Engineer: This site on an HPt domain-containing protein from unclassified Betaproteobacteria mixes greasy and charged side chains on a mostly helical surface. How can a nanobody cover the first kind without leaving the second unpaired?

Target: MIILHCYRSHRMPEAFETVVVPRELETLIPAFLANRGKELDALRAALAAANFTQLREIGHRMKGVGASYGFTRISSIGAQIESAARSLDRVALAGQIEAYAGHLRSVRVVYG

Starting nanobody: EVQLVESGGGLVQAGGSLRLSCVASGIKSDTAIIAWYRQPPGNERDWVATILLNRKVYADSVKGRFTVSRDNAKNTLYLQMNSLEPEDTATYYCWDEENDIWGQGTLVTVSS

A model of the two together, with the target as the first chain:
């Protein structure tokens, strides 16, 4: 197990964000997370295009998707994207989209 | 190729019941991740319930009154709505998260 020594210099130093997911959902989680990556790409594209309607709609769906899978941070970020899109607040939108990217990078799924 | 069609909406008095159907075509029913949403008049869509494999998750506002179920042989999801309140008045939609496809909606009106 020499991998640990080589990889210290290549790791991002950040805390994990643990999400406990019911074990029966385990087979769905890889696709769920892949879809969050597509969703992040869509958010970035919508912000670049100043498409506030699309930003609001994606944010609202993030609220429901987070609630459905038990990812409360996704729901919270979605709510803030939805609100910022209504206000046409590009700075808040950019901040929340990057928070989403950070969350997806740091999330650790545990099954229980 | 993927299509969702809702039905079963109508006018009902407060305290009454309705059962909505969502017929899915072009989707493998045993792996489908479909959620119910509702859009009250003049408002945005809100998440209502999701069925994930055999797991059922509900918004707090409908918990204990609404039940979601699936008939895989018919590729149909159901939303049983009991103890309806005027605040449940909305157009109800089903949504396929993976393909980002919505049905056309079915109107539920709950009179006092």
């Amino acid at each position: 197990m020499i991998i640990l020594h080589c990889y210290r210099s290549h790791r991002m130093p950040e805390a994990f964000e643990t999400v406990v997911v019911p074990r029966e959902l385990e087979t769905l989680i890889p696709a769920f997370l892949a879809n969050r990556g597509k969703e992040l790409d869509a958010l970035r594209a919508a912000l670049a295009a100043a498409n506030f309607t699309q930003l609001r709609e994606i944010g609202h769906r993030m609220k429901g998707v987070g609630a459905s899978y038990g990812f409360t941070r996704i729901s919270s970020i979605g709510a803030q994207i939805e609100s910022a899109a209504r206000s046409l607040d590009r700075v808040a939108l950019a901040g929340q989209i990057e928070a989403y990217a950070g969350h997806l990078r740091s999330v650790r799924v545990v099954y229980g | 190729e993927v299509q969702l069609v809702e039905s079963g909406g109508g006018l009902v008095q407060a305290g009454g019941s309705l059962r909505l159907s969502c017929v899915a075509s072009g989707i493998k029913s045993d792996t489908a991740i479909i959620a119910w949403y509702r859009q009250p008049p003049g408002n945005e869509r809100d998440w209502v319930a999701t069925i994930l494999l055999n797991r059922k998750v509900y918004a707090d506002s409908v918990k204990g009154r609404f039940t979601v179920s699936r008939d895989n042989a018919k590729n149909t999801l159901y939303l049983q709505m009991n103890s309806l309140e005027p605040e449940d008045t909305a157009t109800y939609y089903c949504w396929d998260e993976e393909n980002d496809i919505w049905g056309q909606g079915t109107l539920v009106t709950v009179s006092s």

Analyst: All structures and binding effects here are computed, not measured. Numbering runs sequentially along each chain, with no antibody scheme, and every mutation is in the binder.

Engineer: In CDR1, Ile33 rests on target Tyr69, while CDR3's Glu98 grazes target Asn35. Does I33L with E98N enhance affinity over the start?

Analyst: Yes, predicted affinity is enhanced, and this becomes the reference. Leu33 keeps Tyr69, and Asn98 hydrogen-bonds to Asn35. The paired amides may help, though neither mutation is tested alone.

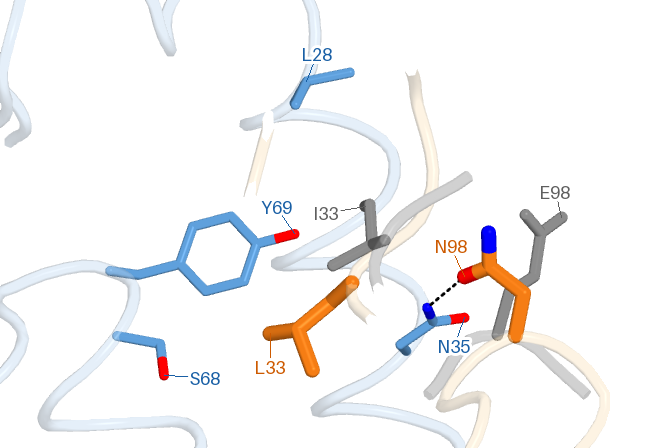
I33L and E98N near target Asn35 and Tyr69, with old side chains gray, new ones orange and target residues blue. These views use one predicted model apiece and draw its polar contacts as dashes; the text counts only contacts that most of the models share.

Engineer: Leu33 and CDR2's Leu52 and Leu53 together cover target Leu25, Leu28 and Tyr69. Do L33W, L52D and L53V give the target a stronger partner?

Analyst: No, a far weaker one is predicted, with no reliable binding pose. Placing a carboxylate against that greasy patch is a plausible cause.

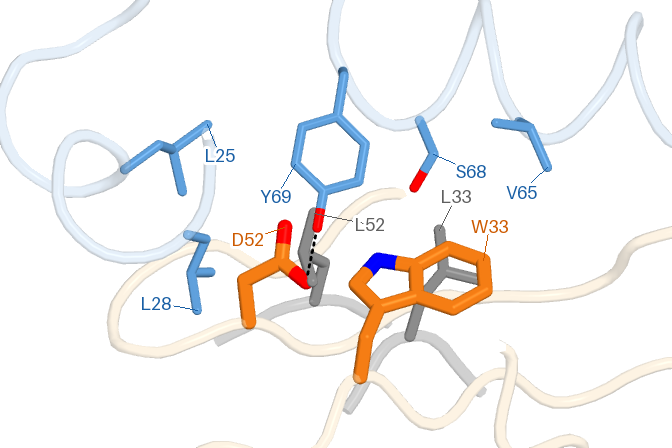
L52D and L33W, with target Leu25, Leu28 and Tyr69.

Engineer: CDR1's Thr31 brushes target Leu28. If we make T31V, do we lose affinity?

Analyst: No, predicted affinity is kept, and the reference stands. Valine brushes Leu28 just as lightly, so the hydroxyl seems dispensable.

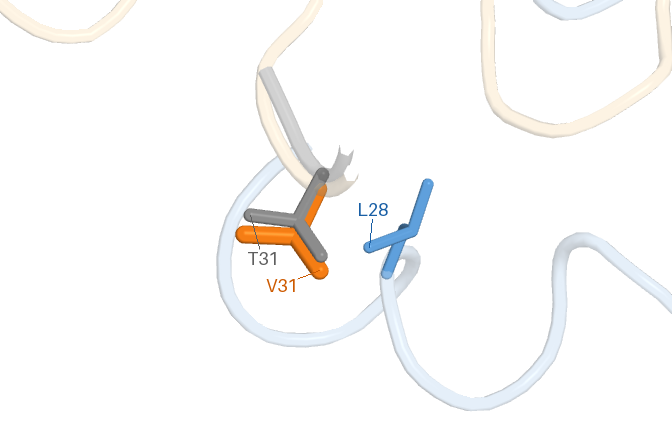
T31V beside target Leu28.

Engineer: Does T31D, at that same light contact, enhance affinity?

Analyst: No, it is comparable in the model, so Thr31 stays. Aspartate has no lasting target contact, suggesting a peripheral position.

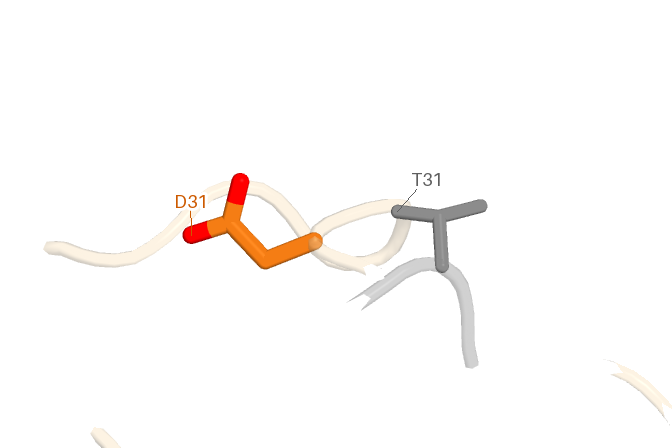
T31D, with no target residue close enough to draw.

Engineer: Next door, Ala32 has no consistent contact. Does A32G make a stronger partner?

Analyst: Yes, a stronger one is predicted, and it becomes the reference. Gly32 skims target Leu28, while binder Leu33 gains target Val65 and binder Glu97 gains target Asn35. Glycine may let the loop settle closer.

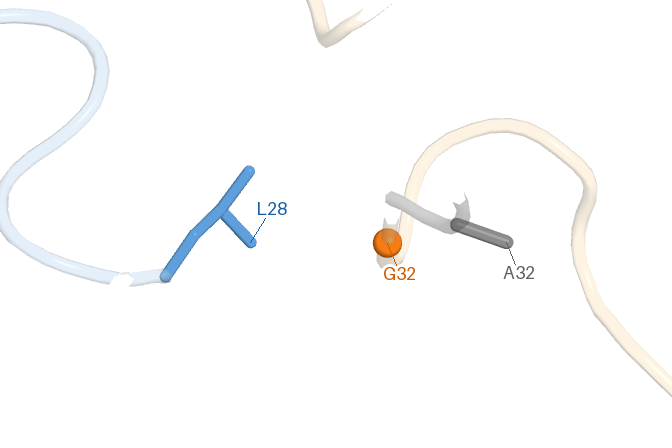
A32G beside target Leu28.

Engineer: Leu33 lies against target Val65 and Tyr69. CDR2's Thr50 and Arg55 hydrogen-bond to target Ser68, the latter through that serine's backbone. Do L33F, T50N and R55H cost affinity?

Analyst: Yes, predicted affinity falls. Phe33 trades Tyr69 for Ser68, Asn50 keeps its hydrogen bond, and His55 moves to target Leu25. The altered packing or the lost backbone bond could be responsible.

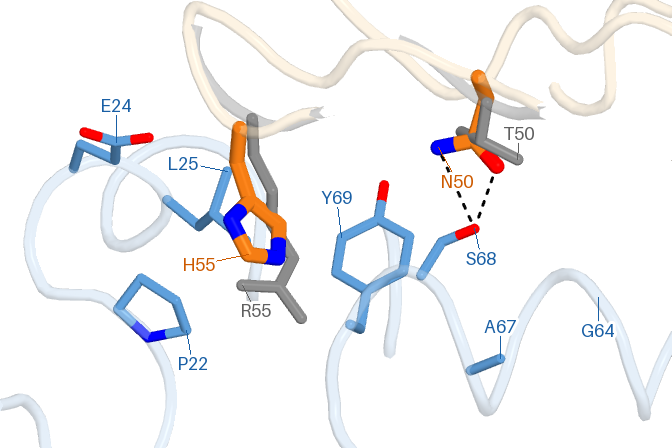
R55H and T50N, with target Leu25 and Ser68.

Engineer: In CDR3, Glu97 forms a salt bridge with target Arg36, and Asp100 grazes target Arg61. Do E97T and D100R enhance affinity?

Analyst: No, it is greatly diminished in the prediction. Thr97 loses the bridge, and Arg100 only brushes target Ala42. Removing two acids and adding a base probably suits this arginine-bearing surface poorly.

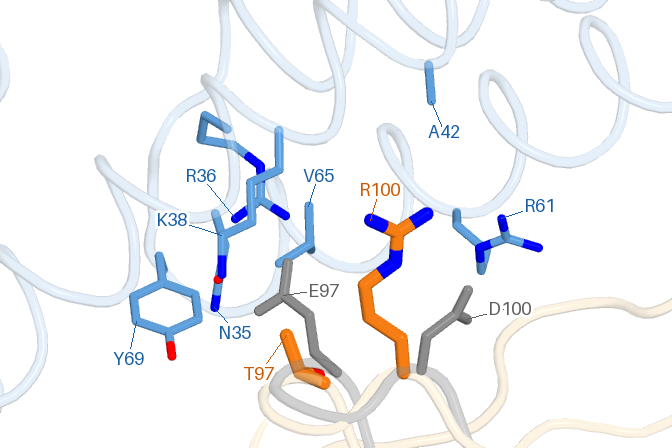
E97T and D100R, with target Arg36, Ala42 and Arg61.

Engineer: Gly32 skims target Leu28, Leu53 covers target Leu25 and Leu28, and Glu97 pairs with target Arg36. Do G32I, L53Y and E97W make a stronger partner?

Analyst: No, the model gives a much weaker one and no dependable pose. Crowding and the missing acid are both possible explanations.

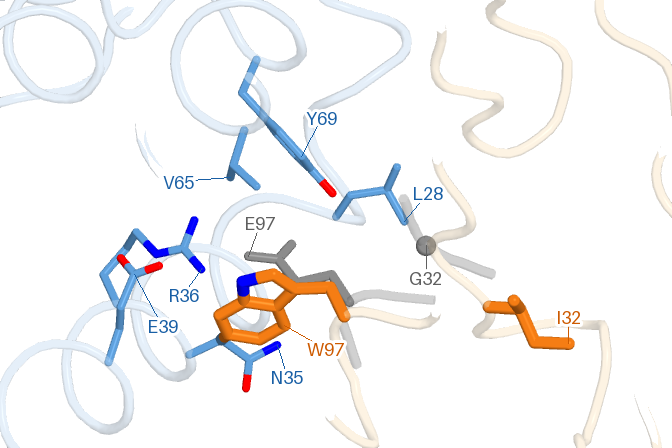
E97W and G32I, with target Leu28, Asn35 and Arg36.

Engineer: Leu33 contacts target Val65 and Tyr69, Leu52 contacts target Leu25, Leu28 and Tyr69, and CDR3's Trp95 lies on target Arg61 and Val65. Do we lose affinity with L33N, L52I and W95M?

Analyst: Yes, predicted affinity falls sharply. Asn33 and Met95 both let go of Val65, and Ile52 exchanges Leu28 for target Ser68. Less nonpolar coverage is the likely cost.

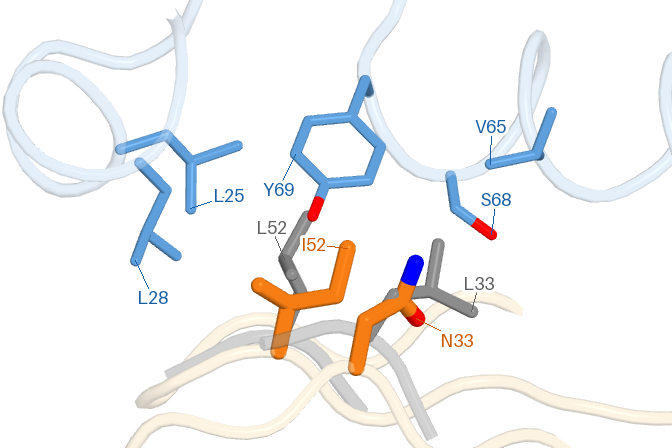
L52I and L33N, with target Leu28, Val65 and Tyr69.

Engineer: Leu33 sits on target Val65 and Tyr69, and CDR2's Val57 on target Ser68. Does L33F with V57I enhance affinity?

Analyst: No, computed affinity is diminished. Phe33 keeps both partners and adds Ser68, which Ile57 also holds, so the contacts don't explain the drop. Both Phe33 variants fare worse, although neither isolates it.

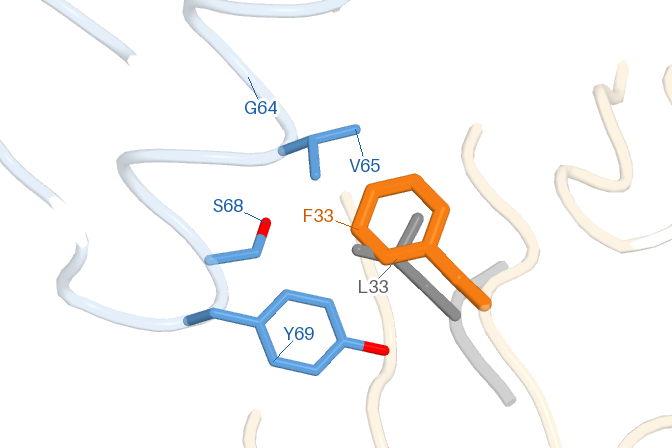
L33F, with target Val65, Ser68 and Tyr69.

Engineer: Val57 touches target Ser68. Glu97 bridges to target Arg36 but lies near target Glu39, and Asp100 grazes target Arg61. Do V57D, E97D and D100N make a stronger partner?

Analyst: Yes, a stronger one is predicted, and all three enter the reference. Asp97 keeps the bridge without approaching Glu39, while Asp57 and Asn100 barely reach the target. Binder Arg55 also gains a salt bridge to target Glu24. Better charge pairing may explain it, but credit cannot be divided.

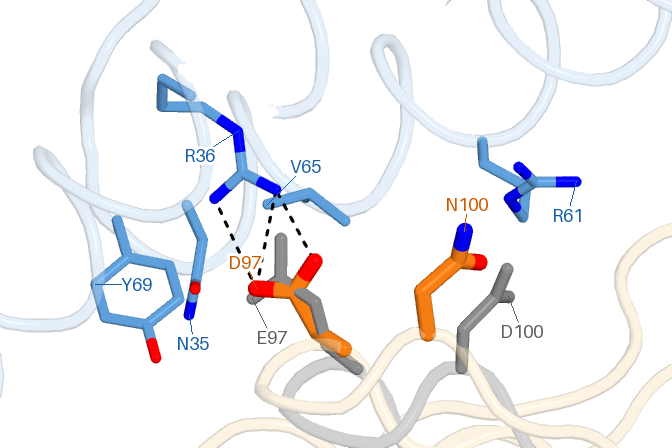
E97D and D100N, with target Arg36 and Arg61.

Engineer: Gly32 skims target Leu28 and Tyr69, Leu53 covers target Leu25 and Leu28, and Asn98 bonds to target Asn35. Do G32Y, L53F and N98D cost affinity?

Analyst: Yes, the predicted fall is large. Phe53 adds target Glu24 and Asp98 keeps the hydrogen bond, but Tyr32 finds no stable contact and binder Leu33 loses target Val65. Bulk at 32 may displace CDR1.

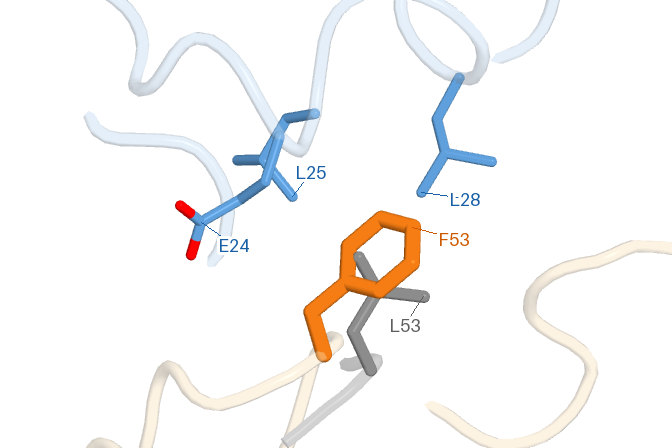
L53F, with target Glu24, Leu25 and Leu28.

Engineer: Thr31 brushes target Leu28, and Thr50 now only grazes target Ser68. Do T31K and T50G enhance affinity?

Analyst: No, it is comparable in the model, and the reference stays. Lys31 still brushes Leu28, and Gly50 loses contact. Either both threonines contribute little, or new framework contacts with target Arg56 compensate.

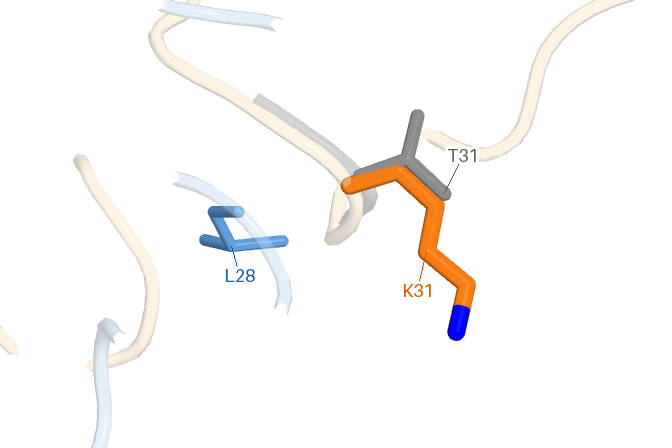
T31K beside target Leu28.

Engineer: Gly32 lies lightly against target Leu28 and Tyr69, and Leu52 now packs against target Leu25, Ser68 and Tyr69. Do G32W and L52T make a stronger partner?

Analyst: No, a far weaker one is expected. Trp32 only grazes Leu28, Thr52 scarcely reaches its three partners, and binder Arg55 loses its bridge to target Glu24. Threonine may be too short and polar for this patch.

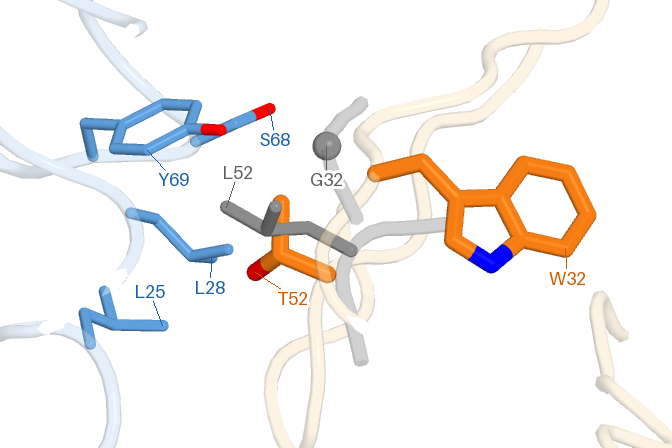
L52T and G32W, with target Leu25, Leu28 and Tyr69.

Engineer: Thr31 brushes target Leu28, and Leu33 covers target Val65 and Tyr69. With T31Y and L33E, do we lose affinity?

Analyst: No, predicted affinity is kept, and the reference is unchanged. Tyr31 remains marginal, while Glu33 holds Val65 and hydrogen-bonds to target Ser68. That bond, plus new framework salt bridges to target Arg56 and Glu57, may offset losing Tyr69.

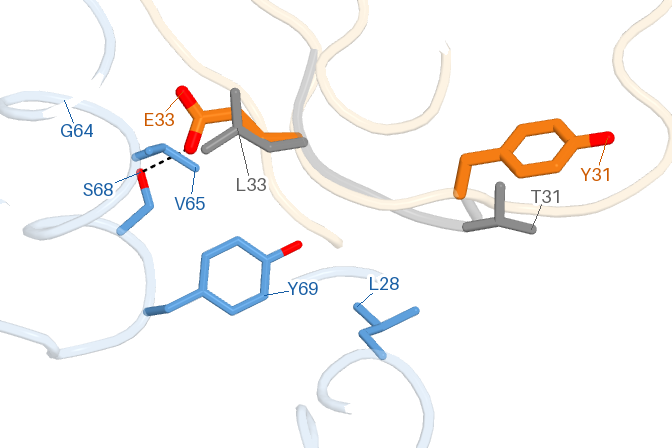
L33E and T31Y, with target Leu28, Val65 and Ser68.

Engineer: Gly32 skims target Leu28 and Tyr69, Trp95 lies on target Arg61 and Val65, and Asn98 bonds to target Asn35. Do G32W, W95D and N98W enhance affinity?

Analyst: No, it is greatly diminished in the prediction. Trp32 packs against Leu28, Asp95 bridges to Arg61 but loses Val65, and Trp98 touches Asn35 without the hydrogen bond. One new ion pair apparently cannot repay the other changes.

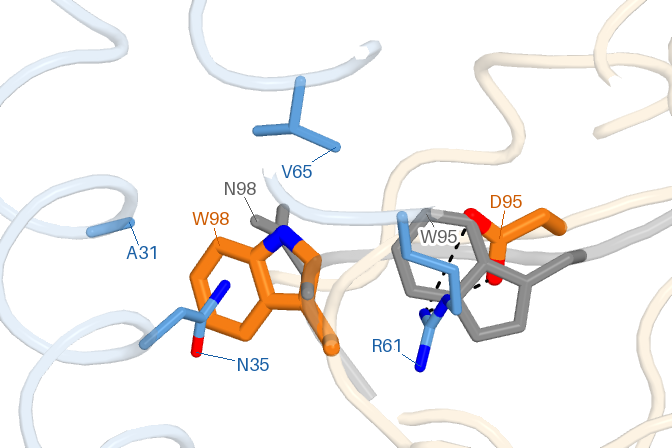
W95D and N98W, with target Asn35, Arg61 and Val65.

Engineer: Leu33 covers target Val65 and Tyr69, Leu53 covers target Leu25 and Leu28, and Arg55 pairs with target Glu24. Do L33G, L53Q and R55N make a stronger partner?

Analyst: No, a much weaker one is predicted. Gly33 only grazes Tyr69, Gln53 puts a polar group against both leucines, and Asn55 replaces the salt bridge with a backbone hydrogen bond. Binder Trp95 and Asp97 also lose Val65, suggesting a wider loosening.

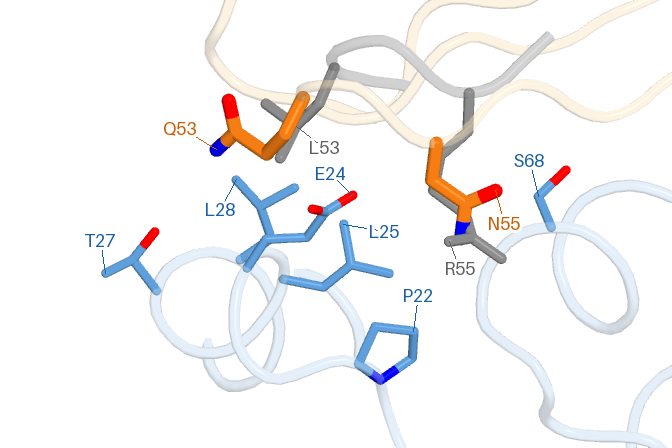
L53Q and R55N, with target Glu24, Leu25 and Leu28.

Engineer: Which design is best overall?

Analyst: The one carrying A32G, I33L, V57D, E97D, E98N and D100N. It is predicted to bind far better than the start, with a confidently modelled interface.

Final nanobody: EVQLVESGGGLVQAGGSLRLSCVASGIKSDTGLIAWYRQPPGNERDWVATILLNRKDYADSVKGRFTVSRDNAKNTLYLQMNSLEPEDTATYYCWDDNNNIWGQGTLVTVSS

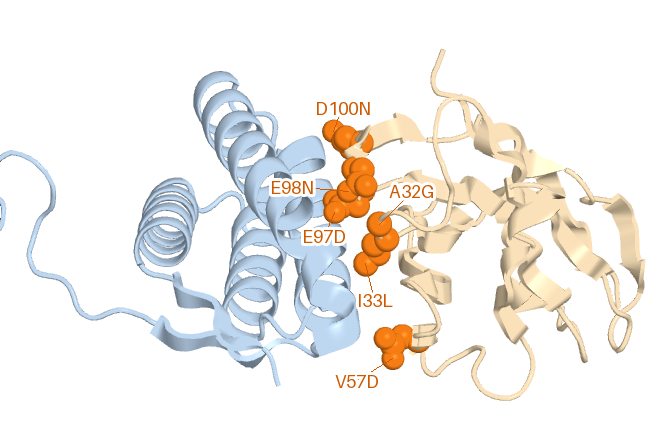
The final complex, with the target pale blue, the binder pale orange and side chains that differ from the start as orange spheres.

Engineer: What does this target want from a binder?

Analyst: The predictions favor leucines at binder positions 52 and 53 over target Leu25, Leu28 and Tyr69. Target Val65 is best covered by Trp95 and a medium-sized residue at 33, where leucine serves and glutamate is tolerated in one combination. Around that core, they favor a short acid at 97 for target Arg36, Asn98 for target Asn35, and Arg55 for target Glu24.

The framework contributes too, though no variant mutates it: binder Tyr37, Trp47 and Trp102 pack along target His60 and Arg61, and binder Glu44 pairs with target Arg56 and Arg86.

Glycine is favored at 32, while 31 accepts varied side chains. The predictions argue against bulk at 32, aromatics at 33, polar residues at 52 or 53, and losing Trp95 or the acid at 97, though each warning rests on variants with several mutations.